# Nanobody substitutions against a DUF739 family protein

The surface this nanobody covers is made of helices and neighbouring loops on a DUF739 family protein from Dialister invisus. It offers positively charged side chains, some hydrophobic ones and exposed backbone. All structures and binding outcomes here come from computation rather than measurement.

Target sequence: MVNLKKLNQSIIQSGVKKEYIAKELGITSQALYNKLKGKVEFKVSEVYNISKILRLTQEDITSIFFTQNVEFKSTKKVR

Starting nanobody: QVQLVESGGGSVQPGESLRLSCQASGRLSDINDVAWYRQAPGKQRELVARISSERSTLYGDSAWGRFTISRDNTRNTVYLQMTSLNVEDTAVYYCNGAKADPYYDFVYTHYWGRGTQVTVSS

Structure prediction before any mutation:
Amino acid sequence: MVNLKKLNQSIIQSGVKKEYIAKELGITSQALYNKLKGKVEFKVSEVYNISKILRLTQEDITSIFFTQNVEFKSTKKVR
Amino acid sequence: QVQLVESGGGSVQPGESLRLSCQASGRLSDINDVAWYRQAPGKQRELVARISSERSTLYGDSAWGRFTISRDNTRNTVYLQMTSLNVEDTAVYYCNGAKADPYYDFVYTHYWGRGTQVTVSS
């Protein structure tokens, strides 16, 4: 599950326009908007490319795209 | 390990120009992107401009047609030429270097300078 709040924060902090992101991903601005709202999932290729566009660190990528830890928080053994 | 040192900040009047310099301690050609960010008191840090090793540029909203970023690999320096300055441009300006991981080219390490103050006052 994508942490959309952190993704949107990274976009704001980067100063990169959403229109530019959409263009670089090869999708419409509306399609990007739907993905950022959680209506449509990001493809693996889009995760790769948006990470490059935003110059994300490993910590950023992990916290945004790999933060599905609700189950793991409750089990403790993963965390 | 890369050190970035900003210079060229200072006090100017509205409408004036200022050029910021960011000098890298290592080879600038080894850093994929160099960017200028700024942070005014009480505001979040924002991108001003970014330039790649291939000299591809990206400008934030704050730069809108007034600022130009350039990269001189022989001098290991990136410049930000700022024109038509106004009081809203008052901030600490930070140089940032982003280096792609040699194995995972979508993962970056960032290096930050200490910042240089720009003050625009009438």

Numbering runs sequentially along each chain, without an antibody scheme. Every substitution is in the nanobody, and each mutant is built on and compared with the running best, initially the starting design.

## 1. F106Y and Y108Q

In CDR3, F106 rests against target Y48, S51, K52 and I61, while Y108 lies on target R55 and shares a backbone hydrogen bond with L56. With tyrosine at 106 and glutamine at 108, predicted affinity falls sharply. The new residues keep those partners, and nanobody H110 also leans on R55, so the contacts do not explain the drop. Glutamine may cover arginine less well than a ring does.

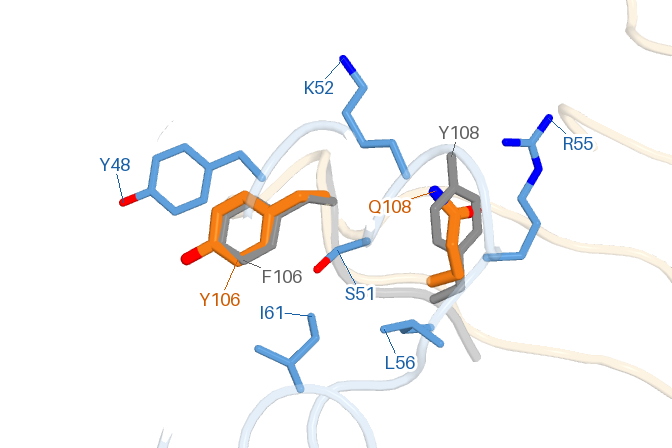
F106Y and Y108Q near target Y48, K52, R55 and I61, with old side chains gray, new ones orange and target residues blue. The close-ups each come from a single predicted structure, whose polar contacts are dashed; the text counts only contacts that most of the models share.

## 2. R50T and D105Y

R50, in CDR2, lies against target R55 despite their like charges and hydrogen bonds to the I53 backbone. D105, in CDR3, hydrogen bonds to target Y48 and forms a salt bridge with K52. The substitutions are predicted to weaken binding greatly, and no reliable binding arrangement emerges. Removing polar links at two sites may be too much.

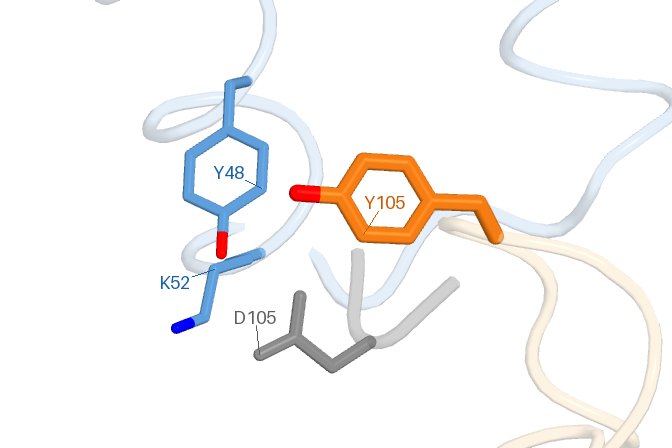
D105Y beside target Y48 and K52, overlaid on the earlier design's pose.

## 3. I31F and Y108W

I31, in CDR1, has no lasting target contact, while Y108 meets target R55 and L56. Predicted affinity rises, and this mutant becomes the running best. F31 makes no lasting contact either, and W108 keeps both partners. Nanobody L47 gains a backbone hydrogen bond with target Q13, while D33 loses its packing on R55, R50 its bond to I53 and L58 its packing on Y20. Tryptophan's broader ring may suit the arginine, though I31F could contribute indirectly.

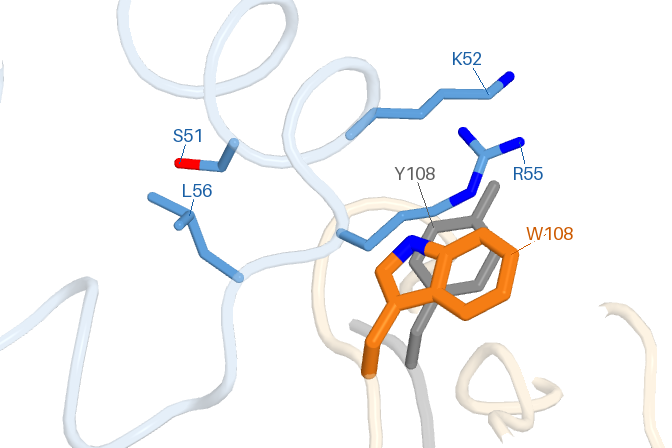
Y108W among target S51, K52, R55 and L56.

## 4. D33Y and R50D

Both positions face target R55: D33, in CDR1, forms a salt bridge with it, and R50 sits alongside. This mutant is predicted to weaken binding severely and has no dependable placement. An acid at 50 might have complemented R55, but it evidently does not make up for losing the original pair.

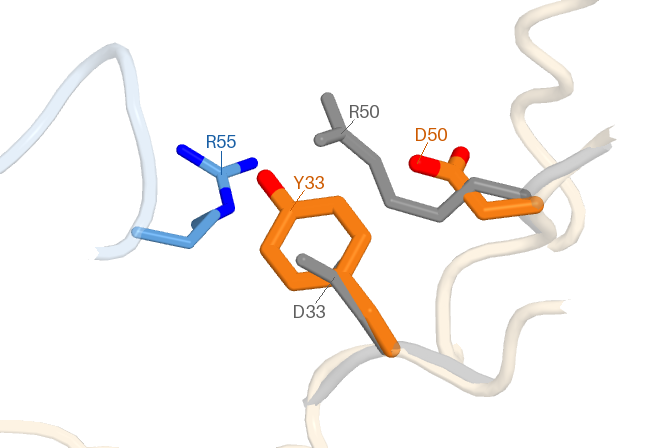
R50D and D33Y around target R55, overlaid on the earlier design's pose.

## 5. D33W and F106Y

D33 pairs with target R55, and F106 touches target Y48, K52 and I61. Predicted affinity falls steeply, leaving the binding geometry uncertain. Tryptophan is bulky and cannot form the salt bridge, a plausible cause, although the added hydroxyl at 106 is not cleared.

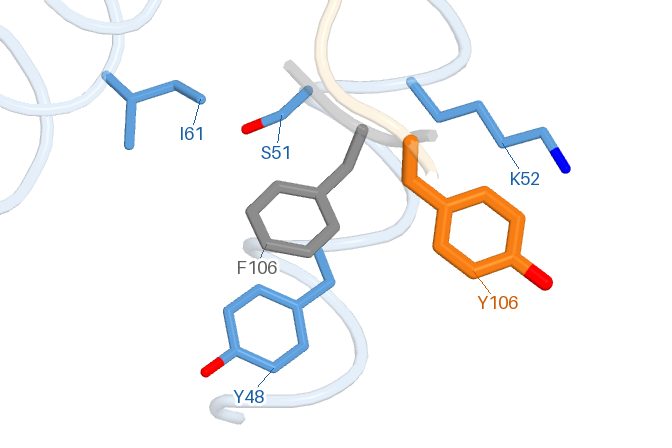
F106Y near target Y48, S51, K52 and I61, overlaid on the earlier design's pose.

## 6. L58T and D105E

L58, in CDR2, grazes target S14, G15 and V16, while D105 lies against target K52 in a salt bridge. The pair is predicted to weaken binding. T58 only brushes G15, and E105 hardly reaches K52, despite keeping the charge. New hydrogen bonds from nanobody R50 and W108 to the target's S14 and K52 backbones do not compensate. The smaller threonine or the longer acid may fit less well.

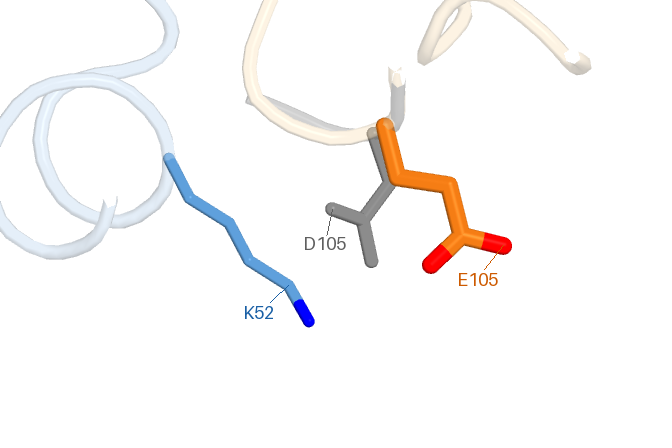
D105E beside target K52.

## 7. R50Q and V107A

R50 flanks target R55, and V107, in CDR3, rests on target Q58. A large fall in predicted affinity follows, and the nanobody shifts position. A107 still meets Q58, but Q50 scarcely touches R55, and D105 and F106 lose their hold on K52. Nanobody Y103 now meets target R79, and Y104 meets Q58 and K76. The two shorter side chains may no longer brace the original orientation.

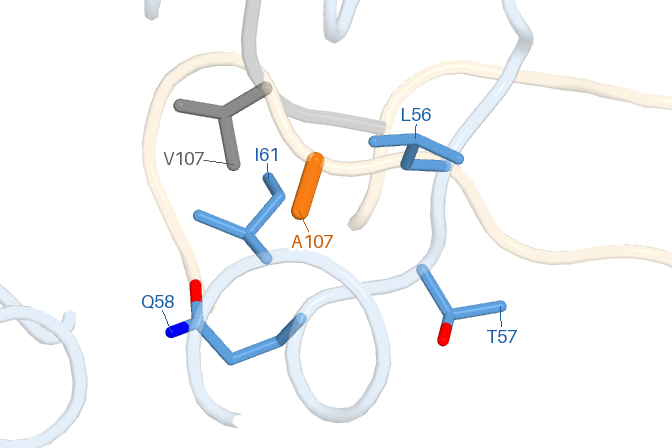
V107A among target L56, T57, Q58 and I61.

## 8. A100Q and F106Y

A100, in CDR3, has no persistent target contact, while F106 lies against target Y48, K52 and I61. These substitutions are predicted to strengthen binding, and both enter the running best. Y106 keeps the same partners, Q100 brushes K52, and W108 gains a hydrogen bond to the K52 backbone. CDR3 may sit more snugly, though neither substitution can be credited alone. Tyrosine at 106 now looks an unlikely main cause of the losses in mutants 1 and 5.

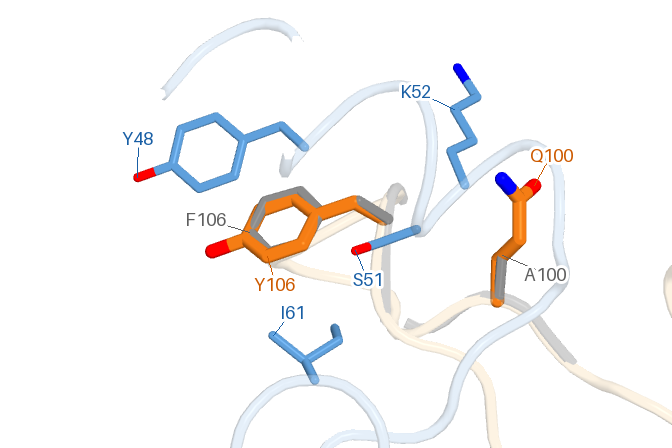
F106Y and A100Q near target Y48, S51, K52 and I61.

## 9. D105S and Y106H

D105 forms the salt bridge with target K52, and Y106 covers target Y48, K52 and I61. Predicted affinity is essentially unchanged, so the running best stands. S105 only grazes K52, and H106 rests on Y48 and S51. The salt bridge seems dispensable in this combination, perhaps because an exposed charge pair gains little over contact with water.

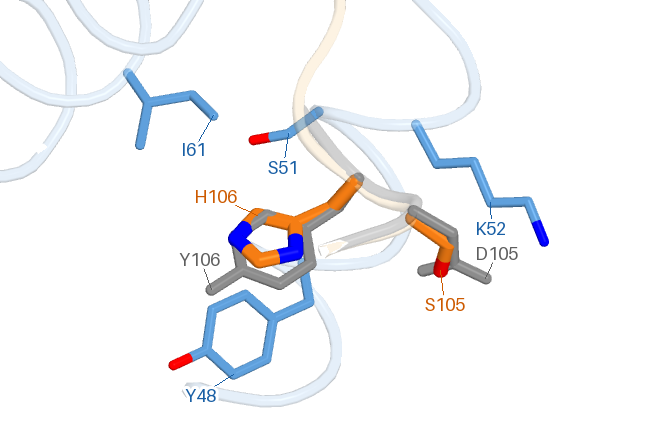
Y106H and D105S near target Y48, S51, K52 and I61.

## 10. L58Y and Y106N

L58 skims target S14 to V16, and Y106 sits on target Y48, K52 and I61. Here predicted affinity falls. Y58 reaches V16 and Y20 and hydrogen bonds to the K17 backbone, while nanobody D105 bonds to Y48. However, N106 trades I61 for S51, and the L47 bond to Q13 and W108 bond to K52 disappear. Losing the ring at 106, or displacement by the larger Y58, may outweigh the gains.

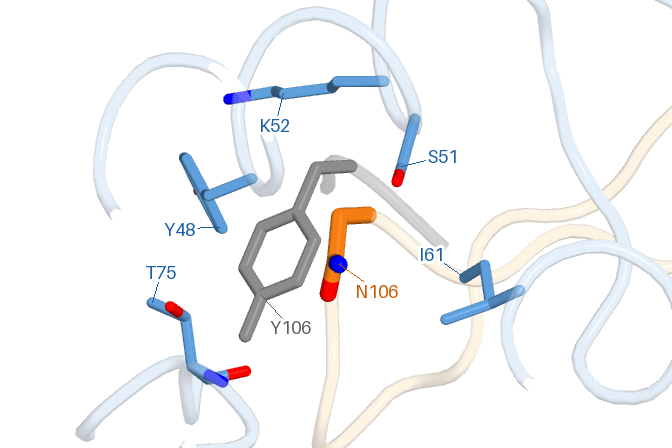
Y106N near target Y48, S51, K52, I61 and T75.

## 11. D33N and R50Y

D33 and R50 both meet target R55, the former through a salt bridge. Replacing them is predicted to weaken binding drastically, with no well-defined complex. Asparagine keeps aspartate's size without its charge, which hints that the charge matters, but tyrosine at 50 could also be responsible.

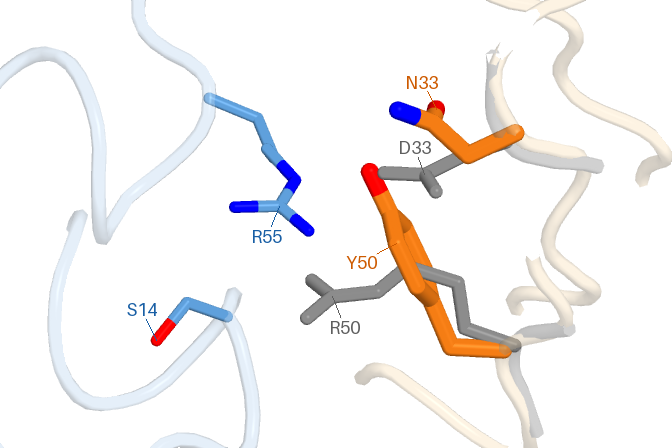
R50Y and D33N near target S14 and R55, overlaid on the earlier design's pose.

## 12. D33Y and D105R

These aspartates pair with target R55 and K52, respectively. Predicted affinity falls a long way, and the nanobody cannot be placed with confidence. Both salt bridges are removed and a positive charge is added near K52, which probably suits this basic surface poorly.

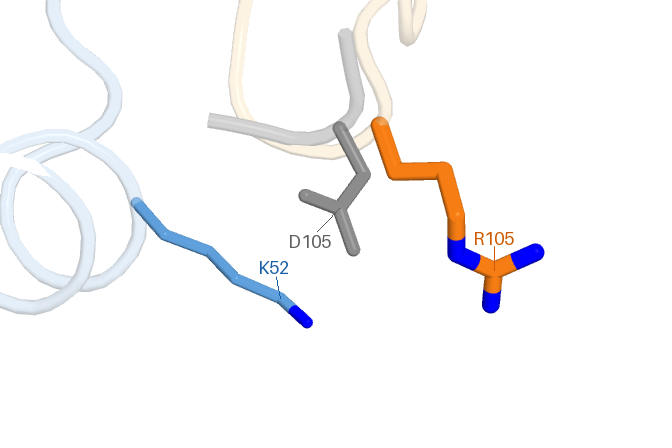
D105R beside target K52, overlaid on the earlier design's pose.

## 13. R50K and Y106D

R50 lies along target R55, and Y106 against target Y48, K52 and I61. The mutant is predicted to weaken binding markedly and yields no trustworthy arrangement. Lysine keeps the charge but lacks arginine's flat guanidinium group, while aspartate puts a charge where a ring met hydrophobic surface. Either could account for the loss.

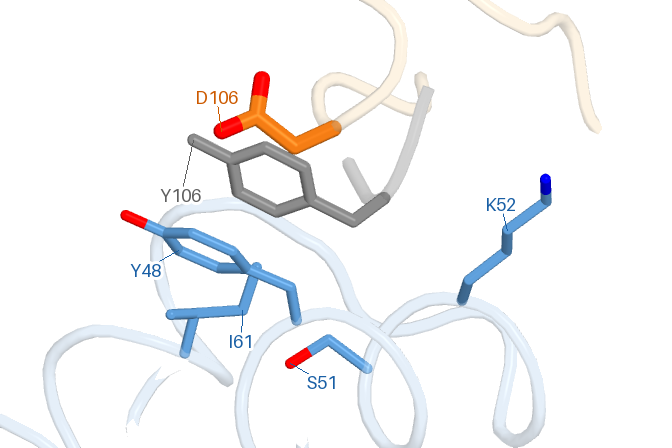
Y106D near target Y48, S51, K52 and I61, overlaid on the earlier design's pose.

## 14. Y106F and W108N

Y106 touches target Y48, K52 and I61. W108 covers target R55 and hydrogen bonds to the K52 and L56 backbones. Predicted affinity falls heavily. F106 keeps its partners and adds S51, while N108 retains R55 and L56 but loses the K52 bond. Nanobody D33 and R50 regain their starting contacts with R55 and I53, and L47 loses its bond to Q13. Since phenylalanine served at 106 in earlier running bests, the missing ring at 108 is the likelier cause, echoing mutant 1.

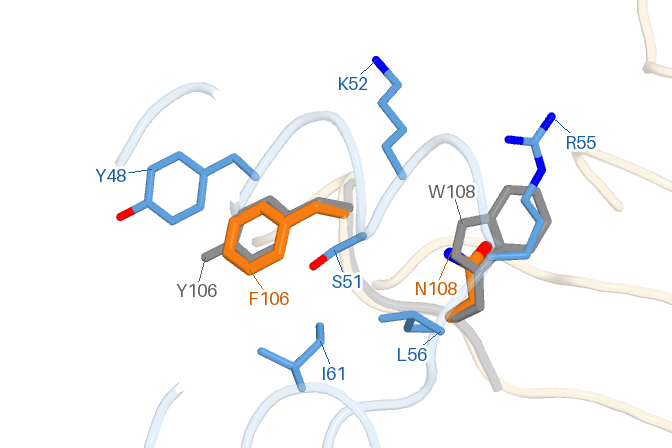
Y106F and W108N near target Y48, K52, R55, L56 and I61.

## 15. Q100E and Y106W

Q100 brushes target K52, and Y106 rests on target Y48, K52 and I61. Together the substitutions are predicted to weaken binding. E100 still only grazes K52 and forms no salt bridge. W106 meets S51 in place of I61, and W108 loses its bond to the K52 backbone. The larger ring may unsettle the loop, though the added charge could also contribute.

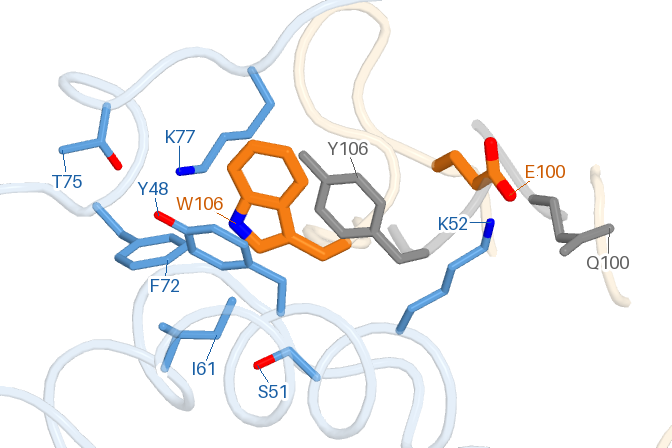
Y106W and Q100E near target Y48, S51, K52 and I61.

## 16. P102K and Y103V

Neither of these CDR3 residues makes sustained contact with the target. Predicted affinity rises, and both substitutions are carried into the running best. K102 and V103 also stay off the target, so contacts offer no explanation. Replacing a rigid proline and a bulky ring may let the loop position its binding residues better.

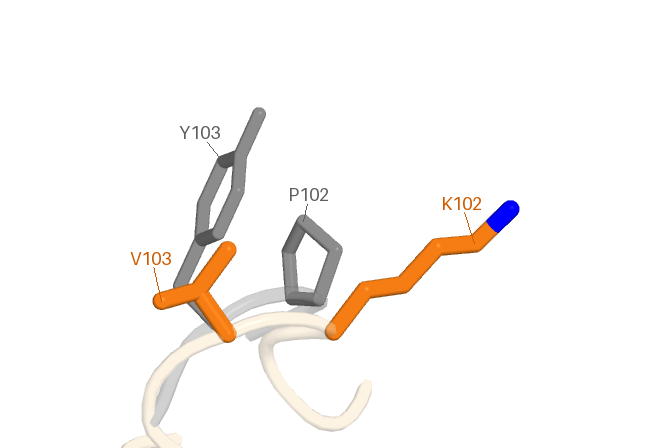
P102K and Y103V, with no target residue close enough to be drawn.

## 17. L58T and W108Y

L58 lightly touches target S14 to V16, while W108 lies on target R55 and bonds to the K52 and L56 backbones. This combination is predicted to weaken binding. T58 only skims G15. Y108 keeps R55 and L56 but rests against K52 without the hydrogen bond, and nanobody Q44 switches its bond from target Q9 to Q13. A preference for tryptophan would agree with mutant 3, but L58T also accompanied the decline in mutant 6.

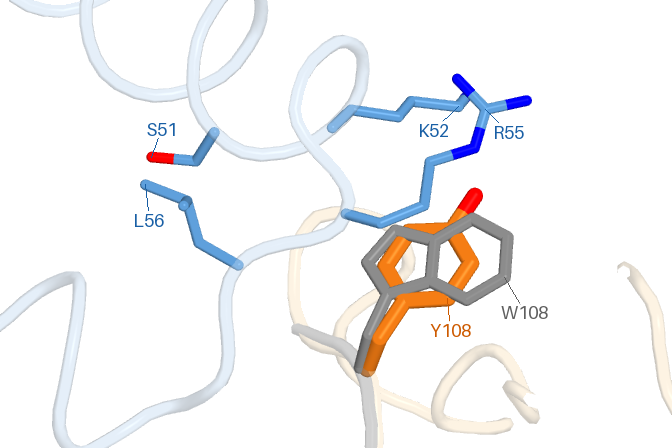
W108Y among target S51, K52, R55 and L56.

## What the predictions favor

The best design overall is mutant 16, carrying I31F, A100Q, P102K, Y103V, F106Y and Y108W. Its predicted affinity is far above that of the start, and its interface is modelled with confidence.

Final nanobody: QVQLVESGGGSVQPGESLRLSCQASGRLSDFNDVAWYRQAPGKQRELVARISSERSTLYGDSAWGRFTISRDNTRNTVYLQMTSLNVEDTAVYYCNGAKQDKVYDYVWTHYWGRGTQVTVSS

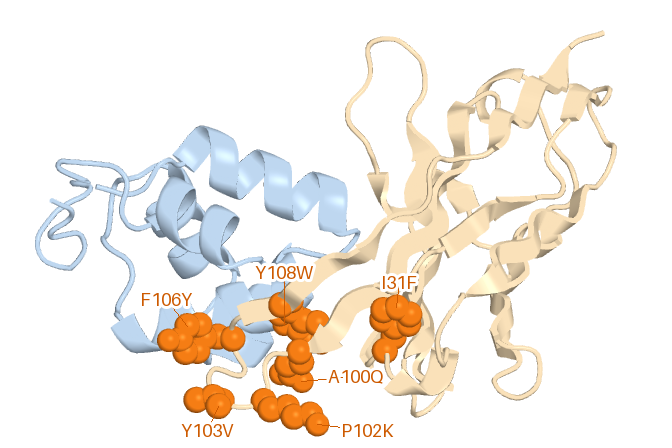
The final complex, with the target pale blue, the nanobody pale orange and side chains that differ from the start as orange spheres.

Target R55 is the centre of the modelled interface. The predictions favor surrounding it with nanobody D33 for a salt bridge, R50 alongside and a large aromatic at 108, preferably tryptophan, while H110 bonds to its backbone. Every mutant altering 33 or 50 fares far worse, although each carries a second substitution.

At 106, the predictions favor a medium-sized ring against target Y48, with tyrosine also reaching I61. Position 105 can hold aspartate facing target K52, or serine when paired with H106. Nanobody V107 on target Q58 and L58 near the S14 to V16 stretch are worth keeping. The framework contacts of Q44, L47 and D61 with target Q9, Q13 and K17 remain untested by substitution.

Positions 31, 100, 102 and 103 have little or no target contact and appear to leave room for tuning. The predictions argue against removing the acid at 33, replacing R50 merely to relieve like charges, or putting a small polar residue at 108 or an acid at 106.